A binder for this site on the DUF86 domain-containing protein faces a mixed chemical problem. Nonpolar leucine, proline and tryptophan side chains lie among acidic and basic ones, and a loop between helices exposes polar backbone. Covering such a surface means displacing water without leaving polar groups short of partners.

Target sequence: MRKDDRIRIRHMLDAAKEAISFIKGKKRGDLDTDRMLVLSLVKSIEIMGEAASKVTKESRDNHLEVPWLNIIGMRNRLIHVYFDIDLDRVWDTITDDLPPVIAALEKIVQKEEKPSSLE

The starting design, a 71-residue minibinder: MSLELRKVGNKAYNIAEEALEDPNADLKKAIRQLEEAIETVRREFAGEKGYRRALFDMEDILEQVIRKYNQ

The predicted pose of the binder on its target:
């Protein structure tokens, strides 16, 4: 895998994990009253999608377990809905879609960077 | 979302990316390919987990290619 693609995948992973950390201890209703939280989640999703869009086709085709279109489309859609954000979609994206994406990205990072002693 | 549906979406993204980034891309061909992929999703994956999201994302990238074609 190219070094640039490894960096982009790490940025995707970091942004996704950050979004998960922002909702820790939160509930769906918190999005109705905490605009700073909403904007932070949207920004994390935007960062993740931007990084995904810069990963080469070669790397994407070698990692079919990652839903590349969904991740990249997520960023584009959030930009268009920025002033009228669909809070149900934001919540569902973070809680339902990101955990399996994080798991897939972690496997890619571990294989490309040699096993660490974290486990 | 099933691996097969993810593959259809990933392939659609590859088509759109090439169409949008290459000034010499055959945009009419790309549009036909994206429309065919969308029809495949409607016909073969209706009711599957992630179907609506995949379809929505594919229609969004098709719209982007169409906008470039109409430039």

Binder helix 1 lies along the target loop from Leu64 to Pro67 and reaches target Arg60 and Asp61, while helix 3 faces target Leu69, Arg77 and Asp97. All structures and changes in binding here are computed, not measured. Each candidate is built on the running best, initially the starting design.

## Candidate 1: Arg53Lys

Against the target, the Arg53Lys form is predicted to perform far better than the starting design. On binder helix 3, the arginine forms a salt bridge with target Asp97 and a hydrogen bond to target Thr93, but sits near the like charge of target Arg89. Lysine gives up the hydrogen bond, keeps the bridge, adds another to target Asp92 and rests against target Arg77.

Better charge pairing probably contributes, although contacts along helix 1 also shift. Arg53Lys is carried forward.

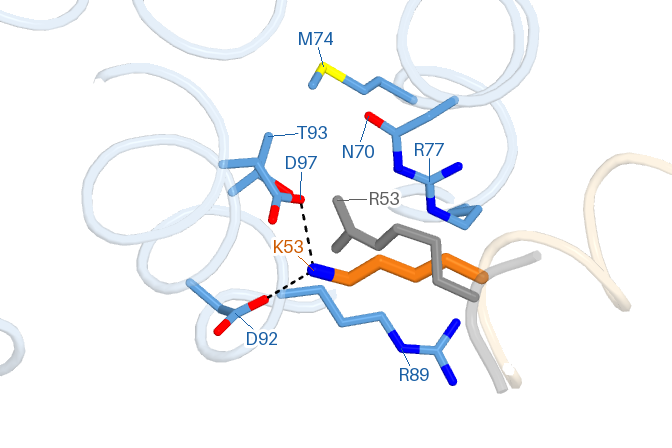
Arg53Lys, with the old side chain in gray, the new one in orange and target residues, including Arg77, Arg89, Asp92 and Asp97, in blue. In every panel, a dashed line is a polar contact in that particular model; the text follows the consensus of the predictions, so the two can differ.

## Candidate 2: Lys7Gln

In terms of predicted binding, Lys7Gln is a large step backward from the running best. Both side chains lie against target Leu64 from helix 1. Nearby, binder Arg6 and Asn10 change hydrogen-bond partners, the latter leaving target Asp61 for the target backbone. These exchanges do not readily explain so large a loss. The binder keeps Lys7.

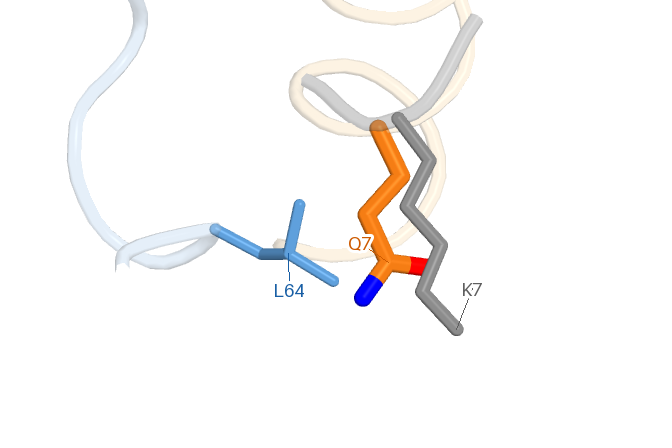
Lys7Gln beside target Leu64.

## Candidate 3: Asp57Glu

The Asp57Glu variant, set against the running best, is expected to be a much weaker binder. The aspartate on helix 3 touches target Leu69 and forms a salt bridge with target Arg77. With glutamate, the binder cannot be placed reliably on the target. The charge is unchanged, which suggests that the position of the carboxylate matters. The aspartate stays.

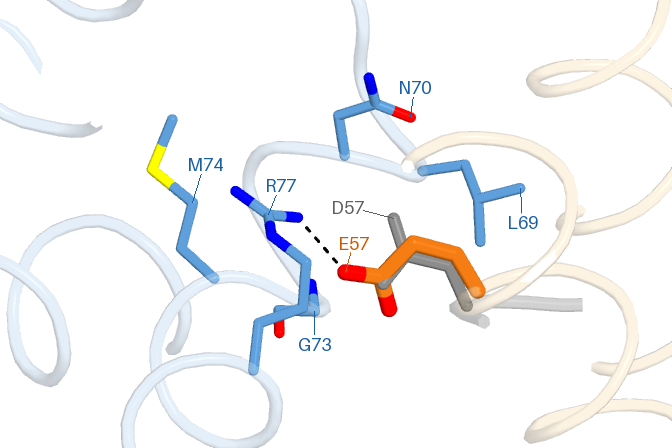
Asp57Glu among target Leu69, Asn70, Gly73, Met74 and Arg77.

## Candidate 4: Leu3Phe+Asn10Ser

Binding is modelled for Leu3Phe+Asn10Ser, which hurts it severely. On binder helix 1, Leu3 only grazes target Leu64, while Asn10 rests against that leucine and hydrogen-bonds to target Asp61. The variant has no dependable bound arrangement. Serine may be too short to replace the amide, or phenylalanine too bulky, but the effects cannot be separated. Neither substitution is kept.

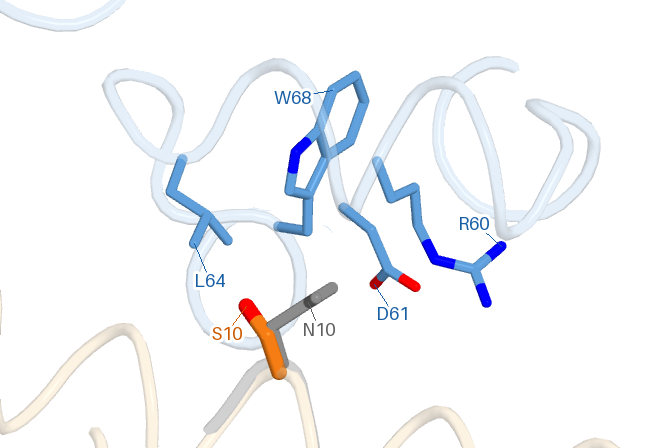
Asn10Ser, with the variant laid onto the earlier design's pose, near target Arg60, Asp61, Leu64 and Trp68.

## Candidate 5: Asn10Glu

Against the target, the Asn10Glu form is predicted to perform far worse than the running best. A longer, negatively charged side chain replaces the neutral amide that bonds to target Asp61, and no trustworthy complex emerges. Glutamate cannot donate a hydrogen bond from its side chain and may also repel that aspartate. Binder Asn10 remains.

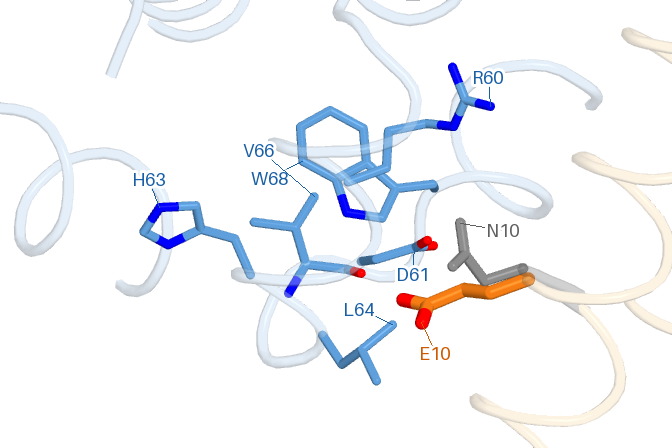
Asn10Glu superimposed on the earlier design's pose, near target Arg60, Asp61, Leu64 and Val66.

## Candidate 6: Arg42Lys

In terms of computed binding, Arg42Lys is an improvement over the running best. The position lies on binder helix 2, where neither side chain makes lasting contact with the target, so the interface offers no explanation. The substitution joins Arg53Lys in the running best.

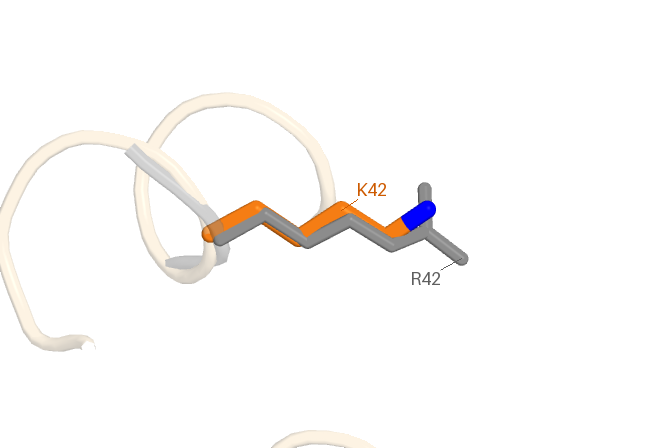
Arg42Lys, with no target residue close enough to be drawn.

## Candidate 7: Tyr13Glu

The Tyr13Glu variant, set against the running best, is modelled as a much weaker binder. The tyrosine extends from helix 1 to lie against target Arg60, Leu69 and Ile72. With glutamate, the binder's placement becomes uncertain. Although an acid could in principle pair with the arginine, it is probably a poor replacement for a broad ring covering nonpolar side chains. The tyrosine is retained.

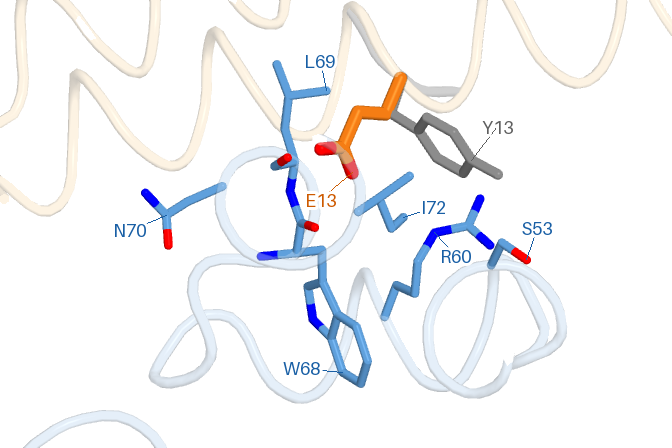
Tyr13Glu laid onto the earlier design's pose, with target residues including Arg60, Leu69 and Ile72.

## Candidate 8: Arg6Lys

Binding is computed for Arg6Lys, which weakens it sharply. The arginine on helix 1 lies along target Glu65 and Pro67 and hydrogen-bonds to the backbone of target Leu64. The lysine variant yields no convincing bound structure, so positive charge alone seems insufficient here, and fit against the loop may matter more. The running best is unchanged.

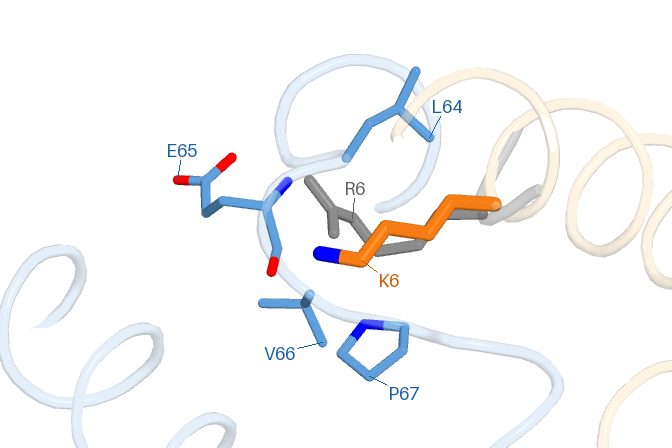
Arg6Lys overlaid on the earlier design's pose, beside target Leu64, Glu65, Val66 and Pro67.

## Candidate 9: Ala54Tyr+Ile61Tyr

Against the target, the Ala54Tyr+Ile61Tyr form is expected to perform far worse than the running best. On binder helix 3, Ala54 has no persistent contact, whereas its replacement reaches target Pro67, Leu69 and Asn70. Binder position 61 touches target Leu69 both before and after.

Meanwhile, binder Lys53 loses its salt bridge to target Asp92, and binder Phe56 parts from target Asn76. The added bulk may disturb the seating of the helix, though neither tyrosine can be blamed individually. Both are dropped.

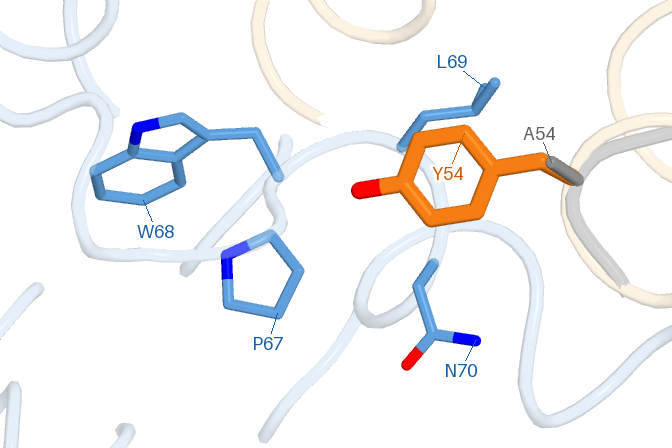
Ala54Tyr with target Pro67, Trp68, Leu69 and Asn70.

## Candidate 10: Phe56Val

In terms of predicted binding, Phe56Val is a major step backward from the running best. The phenylalanine on helix 3 spans target Asn76 and Arg77, but valine reaches only the arginine, and binder Lys53 loses its packing against target Asp97. Reduced coverage is a plausible cause, perhaps compounded by valine's low preference for helices. The ring stays.

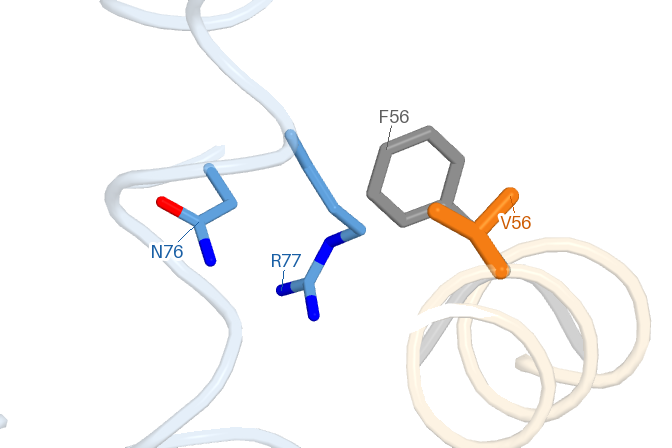
Phe56Val next to target Asn76 and Arg77.

## Candidate 11: Arg6Ile+Ala54Thr

The Arg6Ile+Ala54Thr variant, set against the running best, is predicted to be a stronger binder. On helix 1, isoleucine gives up the arginine's contacts with target Leu64 and Glu65 but still meets target Pro67, a suitable nonpolar partner. On helix 3, threonine adds a hydrogen bond to target Asn70 that alanine's methyl group cannot make.

Binder Asn10 also trades target Asp61 for the backbone of target Leu64 and Val66, while binder Lys53 loses its bridge to target Asp92. The new hydrogen bonds may outweigh the losses, but credit belongs to the pair. Both substitutions are carried forward.

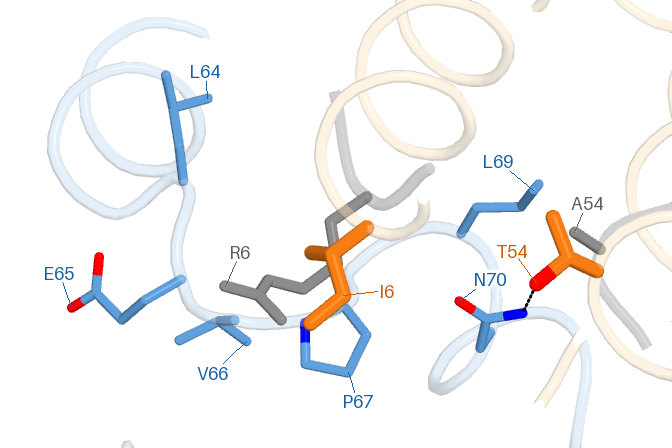
Arg6Ile+Ala54Thr with target residues including Leu64, Glu65, Pro67 and Asn70.

## Candidate 12: Gln64Glu

Binding is modelled for Gln64Glu, which neither helps nor hurts appreciably. This helix 3 position has no stable contact with the target as either amide or acid, which probably explains why the added charge matters little. The binder keeps its glutamine.

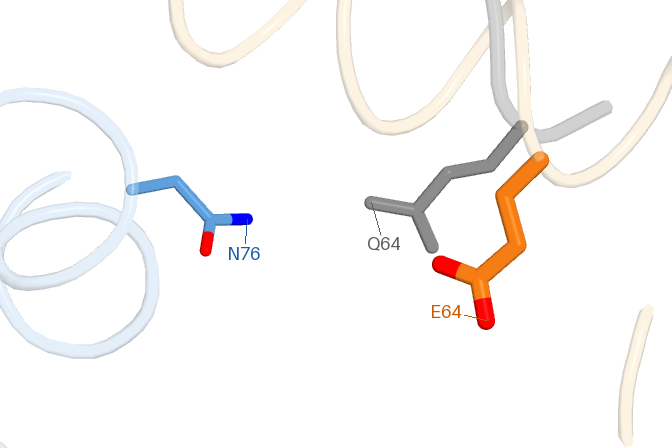
Gln64Glu on the binder, with target Asn76.

## Candidate 13: Asn10Glu

Against the target, the Asn10Glu form of the updated design is predicted to perform far worse than the running best. Binder Asn10 now hydrogen-bonds to the backbone of target Leu64, Val66 and Trp68, and glutamate again leaves the complex poorly defined. An amide can both donate and accept hydrogen bonds, whereas a carboxylate only accepts, so a missing donor could explain the loss in both settings. The asparagine stays.

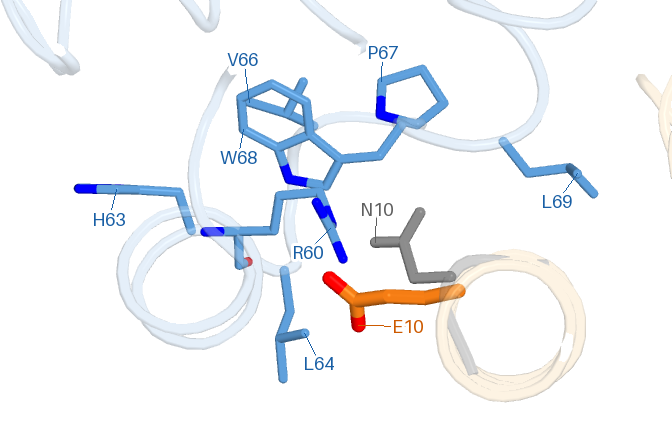
Asn10Glu placed on the earlier design's pose, with target residues including Leu64, Val66 and Trp68.

## Candidate 14: Asp60Leu

In terms of computed binding, Asp60Leu is neither a clear gain nor a clear loss relative to the running best. The aspartate on helix 3 hydrogen-bonds to target Asn76, and leucine leans against the same residue. Packing appears to compensate for the lost polar contact. The substitution is not adopted.

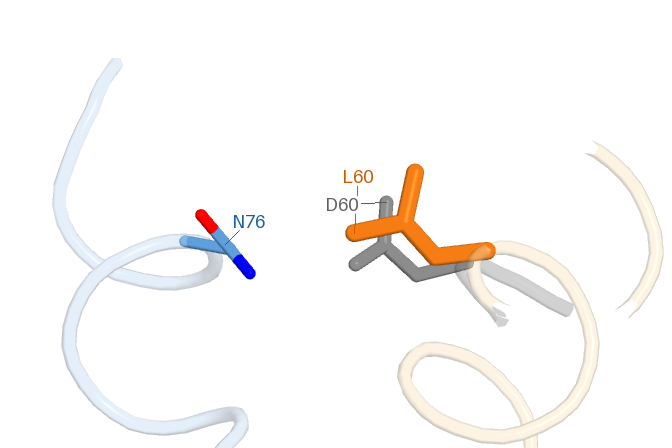
Asp60Leu beside target Asn76.

## Candidate 15: Glu17Trp

The Glu17Trp variant, set against the running best, is expected to be a roughly equivalent binder. The glutamate on helix 1 forms a salt bridge with target Arg60, whereas tryptophan lies against target Lys57. Salt bridges pay a price for shedding water, so a ring on the lysine's side chain may be worth about as much. The glutamate remains.

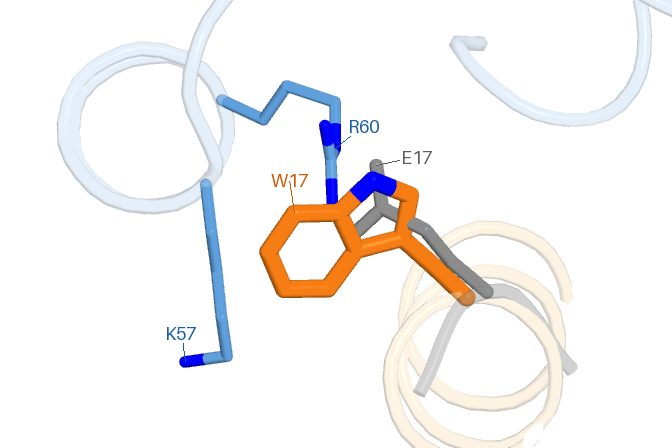
Glu17Trp with target Lys57 and Arg60.

## Candidate 16: Asn14Asp+Asp57Tyr

Binding is computed for Asn14Asp+Asp57Tyr, which hurts it. On helix 1, the asparagine hydrogen-bonds to target Arg60 and Asp61. Aspartate forms a salt bridge with the former but brings a like charge close to the latter. On helix 3, tyrosine spreads over target Leu69, Asn70, Gly73, Met74 and Arg77, at the cost of the hydrogen bond to Asn70 and the salt bridge with Arg77.

Repulsion at one site or lost pairing at the other could be responsible, and other contacts shift as well. Neither substitution is kept.

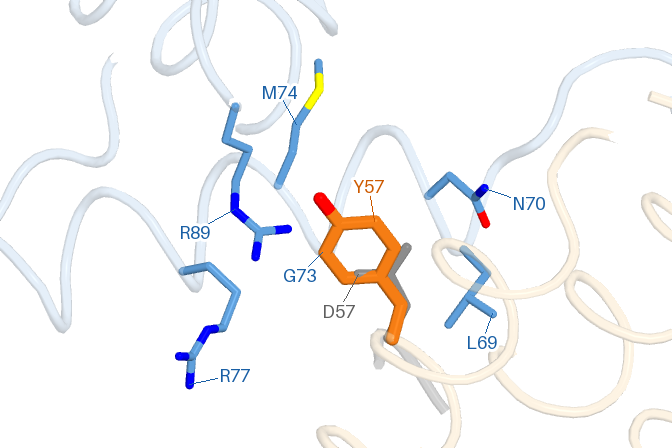
Asp57Tyr among target Leu69, Asn70, Gly73, Met74, Arg77 and Arg89.

## The resulting design

The best design overall is candidate 11, which carries Arg6Ile+Arg42Lys+Arg53Lys+Ala54Thr. Its interface is modelled with confidence, and it is predicted to bind far better than the starting design.

Its sequence: MSLELIKVGNKAYNIAEEALEDPNADLKKAIRQLEEAIETVKREFAGEKGYRKTLFDMEDILEQVIRKYNQ

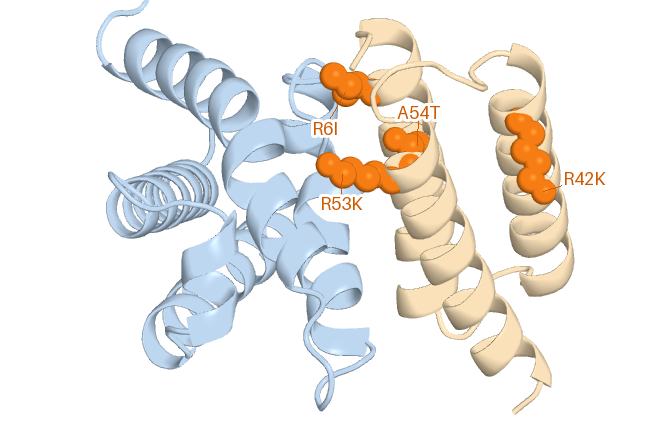
The whole final complex, with the target in pale blue, the binder in pale orange and the side chains that differ from the start as orange spheres.

On binder helix 1, the predictions favor a neutral amide at Asn10 to bond with the target backbone, and an aromatic ring at Tyr13 to cover target Arg60, Leu69 and Ile72. Binder Asn14 bridges target Arg60 and Asp61, though its role is not tested alone. Binder Ile6 against target Pro67 is favored together with Thr54, whose small polar side chain reaches target Asn70. Lysine is preferred at binder positions 7 and 42 for reasons the contacts leave open.

On helix 3, they favor Lys53 paired with target Asp97, along with the ring of binder Phe56 and the short acid of binder Asp57 against target Arg77. Binder positions 17, 60 and 64 tolerate the alternatives tried, without benefit.

The predictions argue against glutamate at binder positions 10, 13 and 57, valine at 56, and tyrosines together at 54 and 61. They also warn against assuming that a swap of like charges is harmless, since exchanging arginine for lysine brings a large predicted gain at binder position 53 and a large predicted loss at position 6.